# Recognition of a DUF4325 protein by an antibody Fv

The target, a DUF4325 domain-containing protein from Bacillaceae: MRAPMAQWGTALTERDLGREIRTHFLDSLSLDNTIVVDFANVEMINSSFADELFAKLIAEVGASKVRAKVKLVNTSPVIKIIINEAIFTRSKMPAK

The starting Fv: VH: QVQLKQSGPGLVQPSQSLSITCTVSGFSLKYSSIHWVRQSPGKGLEWLGLIEAEDYTKYSPAFISRLSISEDNSKSQVFFKMNSLQADDTAIYFCARPSPNTFSFALAYWGQGTSVTVSS VL: DIVMTQSQKFMSTTVGDRVSITCKASQNVNSNLAWYQQKPGQSPKLLIYSASSRNTGVPDRFTGSGSGTDFTLTISNMQSEDLADYFCQQKFGGRPYTFGGGTKLEIK

This is the structural model for those sequences.
Amino acid sequence: MRAPMAQWGTALTERDLGREIRTHFLDSLSLDNTIVVDFANVEMINSSFADELFAKLIAEVGASKVRAKVKLVNTSPVIKIIINEAIFTRSKMPAK
Amino acid sequence: QVQLKQSGPGLVQPSQSLSITCTVSGFSLKYSSIHWVRQSPGKGLEWLGLIEAEDYTKYSPAFISRLSISEDNSKSQVFFKMNSLQADDTAIYFCARPSPNTFSFALAYWGQGTSVTVSS
Amino acid sequence: DIVMTQSQKFMSTTVGDRVSITCKASQNVNSNLAWYQQKPGQSPKLLIYSASSRNTGVPDRFTGSGSGTDFTLTISNMQSEDLADYFCQQKFGGRPYTFGGGTKLEIK
């Protein structure tokens, strides 16, 4: 299933939005769907959004399932860096 | 099959509180957002707020001072409470959710609605 | 808040006609636009999401178009069961949902 990220905005910077999108992703993953996350026409994201949507998704369902079921397409180099840094930063945090 | 069923009082006195229960079936509240929307003759459809797992709530700024949404996942129930009702709060109140089969926030599943009249 | 305007509150039509309902956003919402149908005494029914995608079970005669600020719902080959109120709705960014005021289709 394809998720056009620009439907939620061209600058994705809010934790609330990231969390609400993560709930959608968790809902879809619970049905064993594959998600194609499409960043076409997204101009920017920030670290807070990337943490809420992607880093916390990995923390909840595991890196193996995210690698198998969640594909990123049309990411800019900057967006990809921000996502990877958010994932790395959260991977160093103590488990709750 | 996804269902949202609503209960609660239909007639409310001014200044009193409105309480509505949305009971869900065919899905788990664990991975769901439940939204509240009302419809009135004067203002049409208005989004009021949402609840998700782990007590995450978000309220429309117009209602944040008097709106409280909570849930009991073990009973598959979401609770809507609005305080200090006035005549212009007369409306049909709906609970609703997005489809798990799209990545849209559009509301695909709706409760039957609770008609609320605030007597003047 | 993003204001959604449906400039025609009522539209007259006949069975078999092509009807176009417009919706204008006060600022850019990209494609985050939904259309709902509502019949008297019923809950809203989602027709179109993401500006142009039909929800499950929605007939092909319903077509959504537009992006940015200007959106159109088109009903080709109008049927009697399509007589209803139609609402647009946006959810762009972290802002509250907002709905258009509605367009009621009536028999000419």

The site comprised a helical face of the target, running from D16 to L31, and the adjacent N-terminal segment. The heavy chain covered the helix, meeting the charged target residues R19, E20 and D27, and its CDR-H3 placed aromatic rings around target W8 and H24. The light chain lay against target A6 to G9.

Binder residues are labelled heavy or light and numbered sequentially along each chain; unlabelled residues belong to the target. Each variant was made from the best design so far, called the template. All structures and outcomes came from computation, not experiment.

## 1. Heavy Y56M + K58N

In CDR-H2, heavy Y56 hydrogen-bonded to D16 and E20 and lay against R19, while heavy K58 formed a salt bridge with E20. Predicted affinity decreased sharply with these mutations. The methionine found no stable partner, and the asparagine only grazed R19. Removing both partners of an acidic patch probably explained the loss.

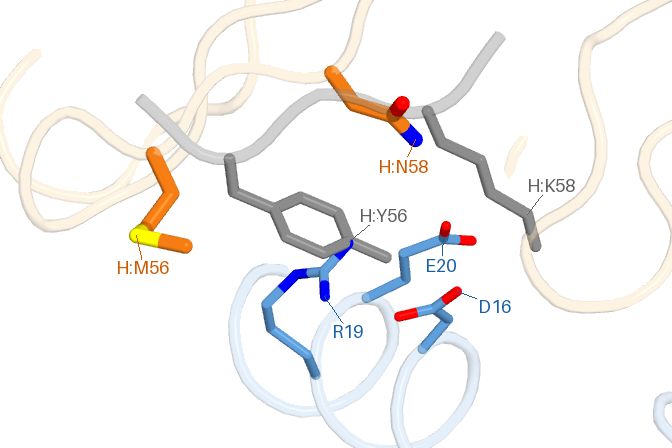
Heavy Y56M + K58N beside D16, R19 and E20, with old side chains gray, new ones orange and target residues blue. The close-ups each come from a single predicted structure, whose polar contacts are dashed; only those that persist from model to model count as bonds in the text.

## 2. Heavy R97N + light F92V

Heavy R97 in CDR-H3 paired with D27, and light F92 in CDR-L3 rested on W8 and G9. The change was predicted to hurt binding. Neither replacement kept a lasting contact, probably because both were too short, and the salt bridge from heavy K58 also disappeared.

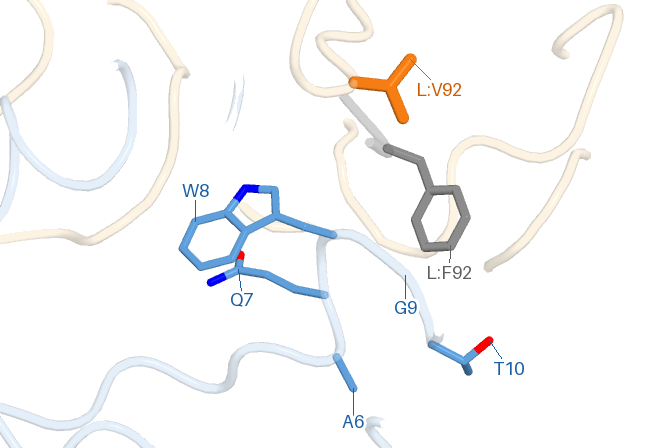
Light F92V near Q7, W8 and G9.

## 3. Light G93V + G94D

In CDR-L3, light G93 shared a backbone hydrogen bond with W8, and light G94 brushed E14 and L17. The mutations weakened modelled binding. The valine lost the backbone bond, while the aspartate sat near E14 and D16, whose negative charges probably repelled it.

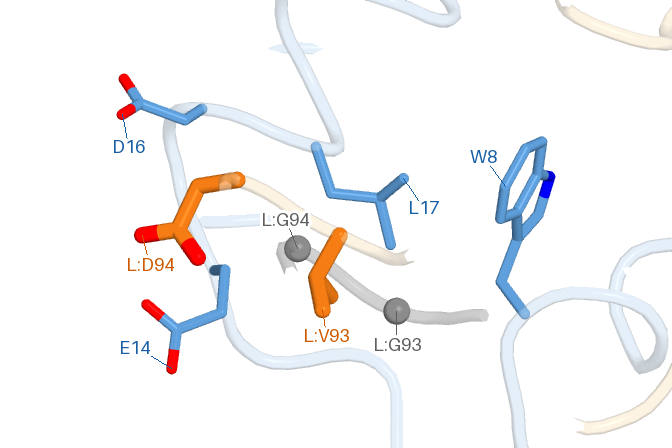
Light G93V + G94D with W8, E14, D16 and L17.

## 4. Heavy Y31H + Y56R

Heavy Y31 in CDR-H1 covered L26, D27 and S30, and heavy Y56 bonded to D16 and E20. Introducing these mutations gave looser predicted binding. The histidine no longer reached D27. The arginine lost the tyrosine's hydrogen bonds and approached R19 and R22, a likely source of repulsion.

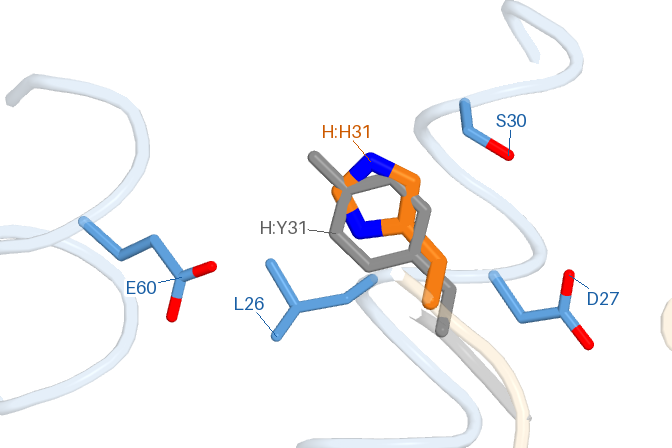
Heavy Y31H with L26, D27, S30 and E60.

## 5. Heavy Y56F + F103W

Heavy Y56 bonded to the acidic patch, while heavy F103 in CDR-H3 occupied a pocket lined by residues including M1, A3, W8, H24 and F25. These mutations were expected to make binding much weaker. Lacking a hydroxyl, heavy F56 kept only its contact with R19. The tryptophan stayed in the pocket but exchanged a hydrogen bond to Q7 for one to the R2 backbone. Either mutation could have been responsible.

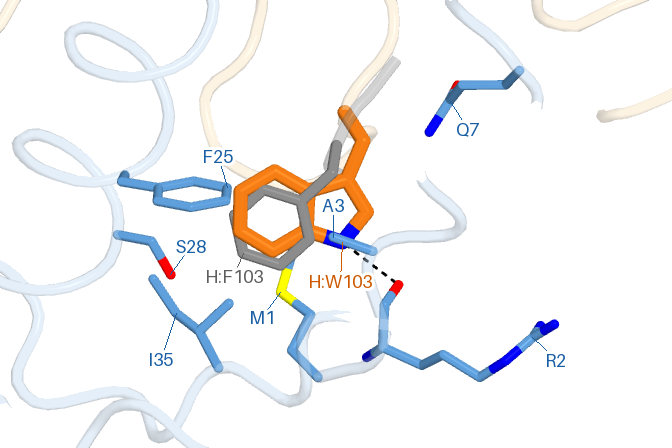
Heavy F103W among M1, R2, A3, Q7 and F25.

## 6. Heavy R97H + P100V

Both CDR-H3 residues met D27, heavy R97 through a salt bridge and heavy P100 through packing that extended to L31. Binding was expected to fall far below that of the template. The complex could not be modelled reliably, so no contacts could explain the result.

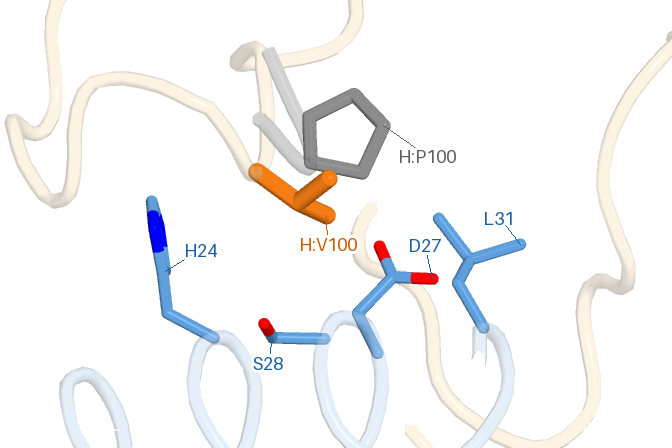
Heavy P100V with H24, D27, S28 and L31.

## 7. Heavy S99G + S104Y

These CDR-H3 serines touched H24 lightly, and heavy S104 also brushed Q7. Computed affinity decreased. The tyrosine made only glancing contacts with Q7 and W8, while heavy Y31 left D27 and heavy P98 left H24. Extra bulk or glycine's flexibility may have shifted the loop.

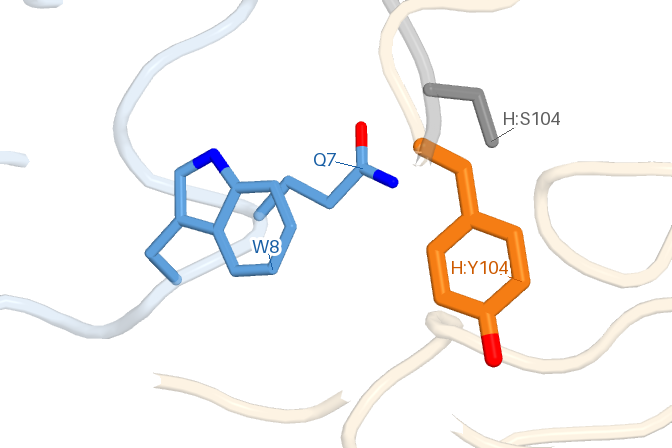
Heavy S104Y beside Q7 and W8.

## 8. Heavy S32A + light G94S

Heavy S32 in CDR-H1 grazed T23, as light G94 did E14 and L17. The change was predicted to help binding, and this variant became the template. The alanine had no stable contact, but the new serine hydrogen-bonded to E14 and lay against D16 and L17. A small, neutral donor plausibly suited that acidic surface. CDR-H3 may also have contributed: although heavy F103 lost its bond to Q7, heavy P100, heavy N101 and heavy T102 gained hydrogen bonds to S28, N33 and H24, respectively.

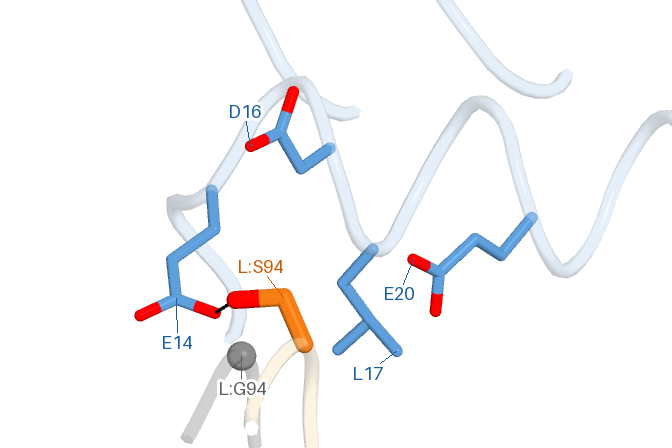
Light G94S with E14, D16, L17 and E20.

## 9. Heavy P100N + light G93S

Heavy P100 rested on D27 and L31 with its backbone bonded to S28, while light G93 now only skimmed W8, L17 and E20. The mutations weakened predicted binding. The serine bonded to W8 and E14, but the asparagine made little contact, and the bonds to S28 and N33 vanished. Losing proline's packing and rigidity probably outweighed the gains.

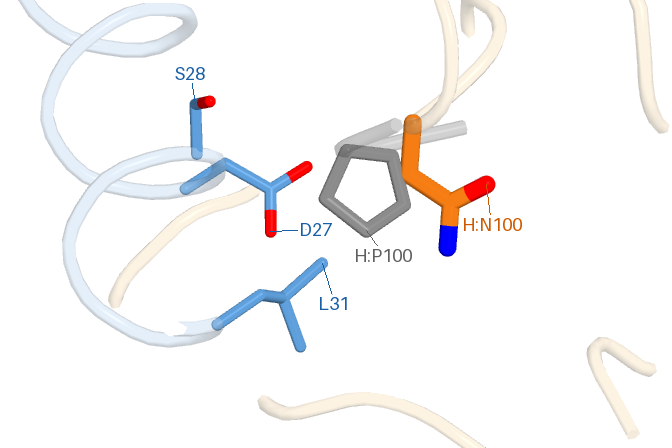
Heavy P100N beside D27, S28 and L31.

## 10. Heavy R97K + F103R

Heavy R97 paired with D27, and heavy F103 filled its pocket. With these mutations, modelled binding was looser. The lysine preserved the salt bridge, whereas the new arginine lay on R2 and P4, away from W8, I21, H24 and F25. The likelier cause was a charged group replacing a ring in largely nonpolar surroundings.

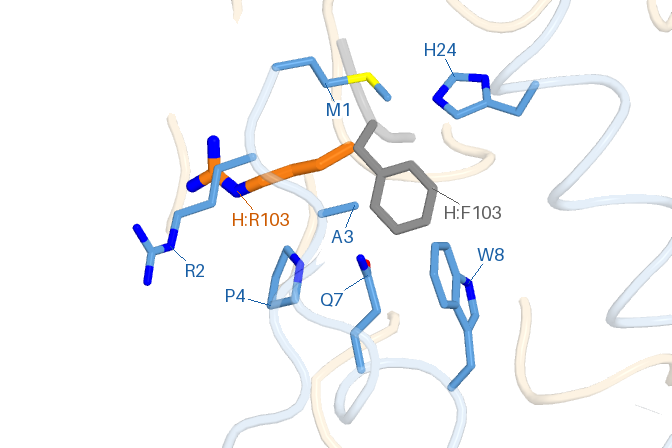
Heavy F103R with R2, P4, W8 and H24.

## 11. Heavy E54D + T102V

Heavy E54 in CDR-H2 lay near the like-charged E60, and heavy T102 bonded through its backbone to H24. The pair was expected to make binding stronger and was carried forward. Both relationships persisted, so the contacts did not explain the gain. The shorter acid may have eased repulsion, and a backbone bond had no need of threonine's hydroxyl.

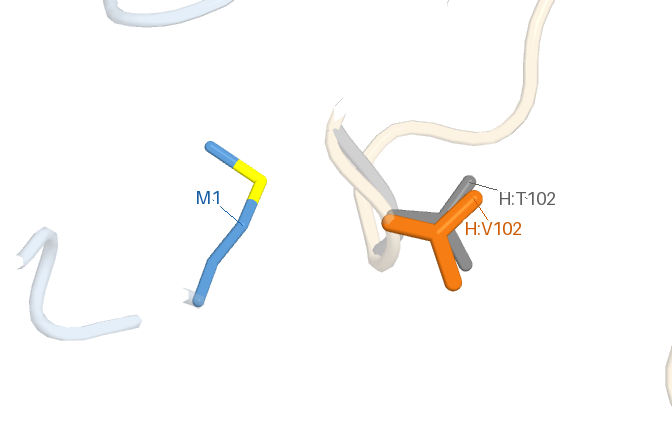
Heavy T102V near M1.

## 12. Heavy E52W + S99N

Heavy E52 in CDR-H2 formed a salt bridge with R19 and a hydrogen bond with T23, while the backbone of heavy S99 now bonded to H24. Binding was expected to increase, and the variant became the template. All those polar links were lost: the tryptophan lay across T23 and L26, and the asparagine only brushed H24. Covering nonpolar helix surface may have been worth more than bonds for which water competes.

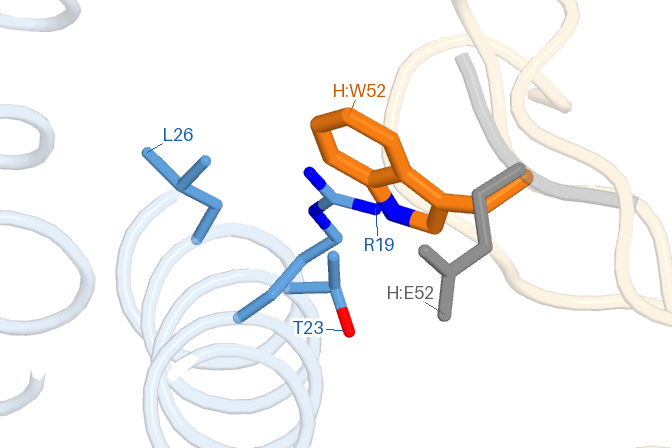
Heavy E52W with R19, T23 and L26.

## 13. Heavy F103W + light S94R

Heavy F103 sat in the pocket, and light S94 bonded to E14 and touched D16. Predicted affinity decreased. Yet the tryptophan kept the pocket contacts and bonded to Q7, and the arginine formed a salt bridge with E14. The contacts left the loss unexplained, though the larger side chains may have fitted less comfortably.

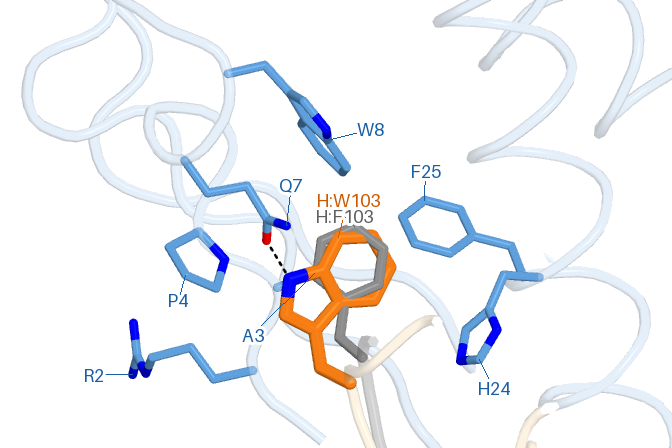
Heavy F103W among P4, Q7, W8, H24 and F25.

## 14. Heavy A32N + N101I

Heavy A32 grazed D27, and heavy N101 in CDR-H3 hydrogen-bonded to N33. The change hurt computed binding. The new asparagine settled against D27, but the isoleucine only skimmed M1, L31 and N33. Its side chain could not supply the hydrogen bond, a plausible reason for the decline.

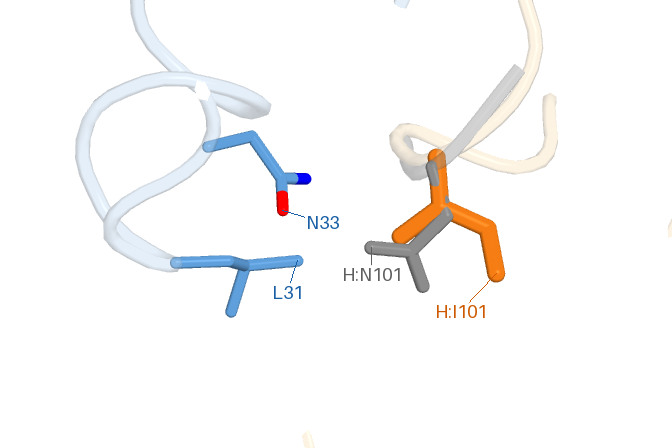
Heavy N101I beside L31 and N33.

## 15. Light G93R + S94D

Light G93 lay loosely by W8, L17 and E20, and light S94 bonded to E14. The mutations left predicted binding about unchanged, and the template was retained. The arginine paired with E14 and bonded to the backbones of W8 and A11, while the aspartate again sat near E14 and D16. Attraction and repulsion may have cancelled.

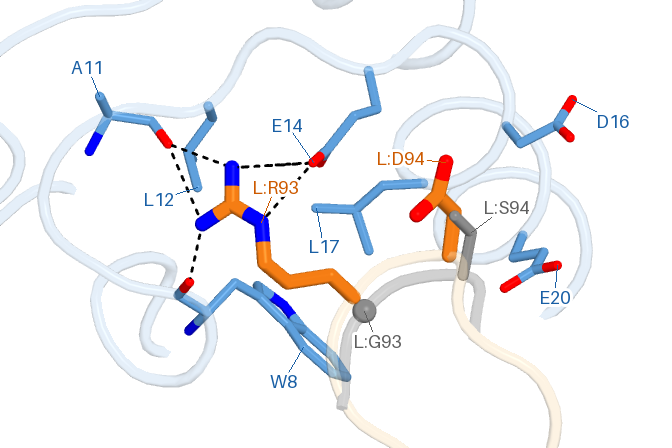
Light G93R + S94D with W8, A11, E14 and D16.

## 16. Heavy F105L + light G93N

Heavy F105 in CDR-H3 spanned W8, E20, I21 and H24, whereas light G93 made only marginal contact. Introducing the pair loosened modelled binding. The leucine lost E20 and I21, and the asparagine found no lasting partner. Leucine probably covered this surface less well than a flat ring.

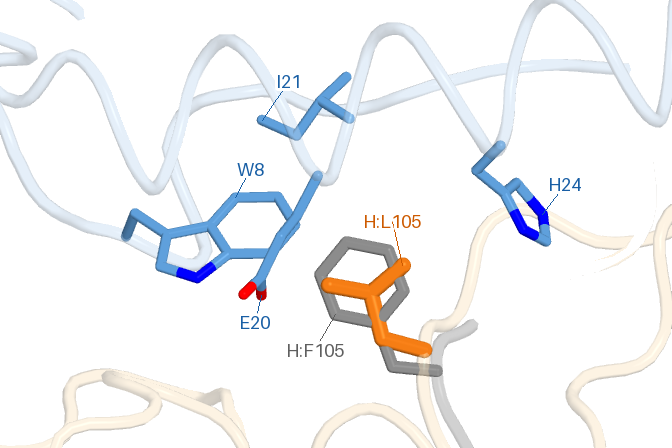
Heavy F105L with W8, E20, I21 and H24.

## 17. Heavy P100N + N101Y

Heavy P100 engaged D27, S28 and L31, and heavy N101 bonded to N33. These mutations were expected to make binding far weaker. The new asparagine bonded to H24 and D27, but the tyrosine had no stable contact. Heavy W52 moved from T23 and L26 to D16, R19 and E20, suggesting that the Fv had slipped along the helix.

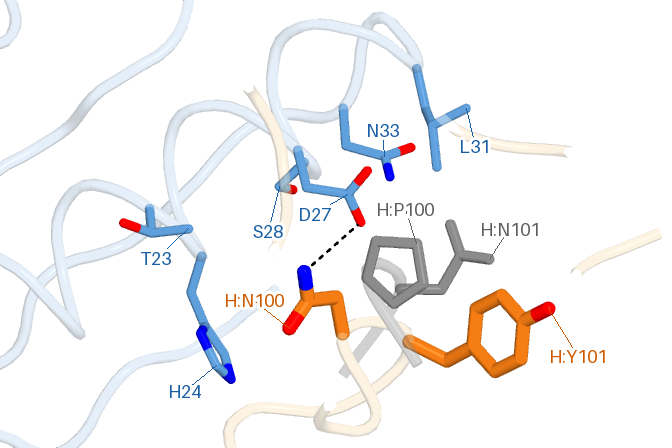
Heavy P100N + N101Y with H24, D27, S28, L31 and N33.

## 18. Heavy Y31K + F103L

Heavy Y31 lay against L26, S30 and E60, and heavy F103 occupied the pocket. Binding was expected to decrease relative to the template. The lysine gained a salt bridge with E60, but the leucine lost P4, M5, Q7 and I21. An underfilled pocket probably cost more than the charge pair returned.

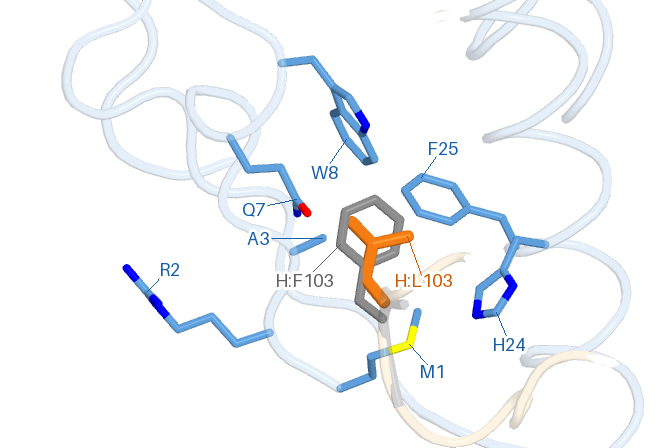
Heavy F103L among M1, A3, W8, H24 and F25.

## The resulting design

The best design was variant 12, which carried heavy S32A + E52W + E54D + S99N + T102V and light G94S. Its predicted binding was far better than that of the starting Fv, and its interface was modelled with confidence.

Its sequence: VH: QVQLKQSGPGLVQPSQSLSITCTVSGFSLKYASIHWVRQSPGKGLEWLGLIWADDYTKYSPAFISRLSISEDNSKSQVFFKMNSLQADDTAIYFCARPNPNVFSFALAYWGQGTSVTVSS VL: DIVMTQSQKFMSTTVGDRVSITCKASQNVNSNLAWYQQKPGQSPKLLIYSASSRNTGVPDRFTGSGSGTDFTLTISNMQSEDLADYFCQQKFGSRPYTFGGGTKLEIK

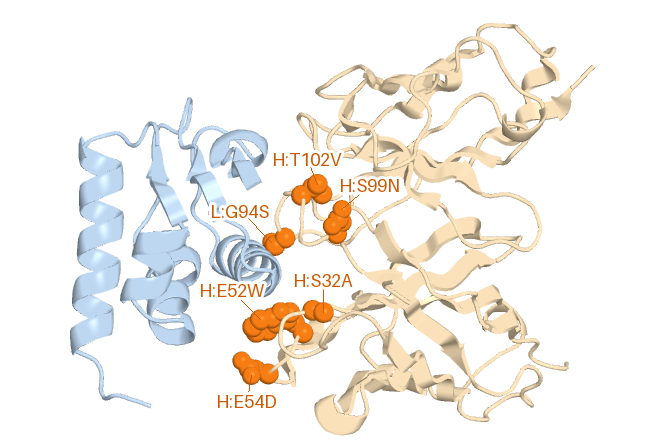
The final complex, with the target pale blue, the binder pale orange and side chains that differ from the start as orange spheres.

## What the target wants

Because mutations came in pairs, preferences at single positions remain inferences. The predictions favored a core of heavy F103 in the pocket by W8 and F25, with heavy F105 across W8, E20, I21 and H24. Every variant that replaced either phenylalanine fared worse. They also favored heavy P100 and heavy N101 at the end of the helix, supplying a rigid ring and an amide for N33.

Along the helix, the predictions favored positive partners for the acids, heavy K58 for E20 and heavy R97 for D27. Aromatic rings suited the neighboring surface: heavy Y31 on L26 and S30, heavy W52 on T23 and L26, and heavy Y56 on R19. Beside E14 and D16, the small neutral donor light S94 did best.

The predictions argued against shortening the salt-bridging side chains, placing uncompensated negative charge near E14 and D16 or positive charge near R19 and R22, and putting a larger, smaller or charged residue in the pocket. They favored preserving the fit of CDR-H3 over adding polar bonds at its expense.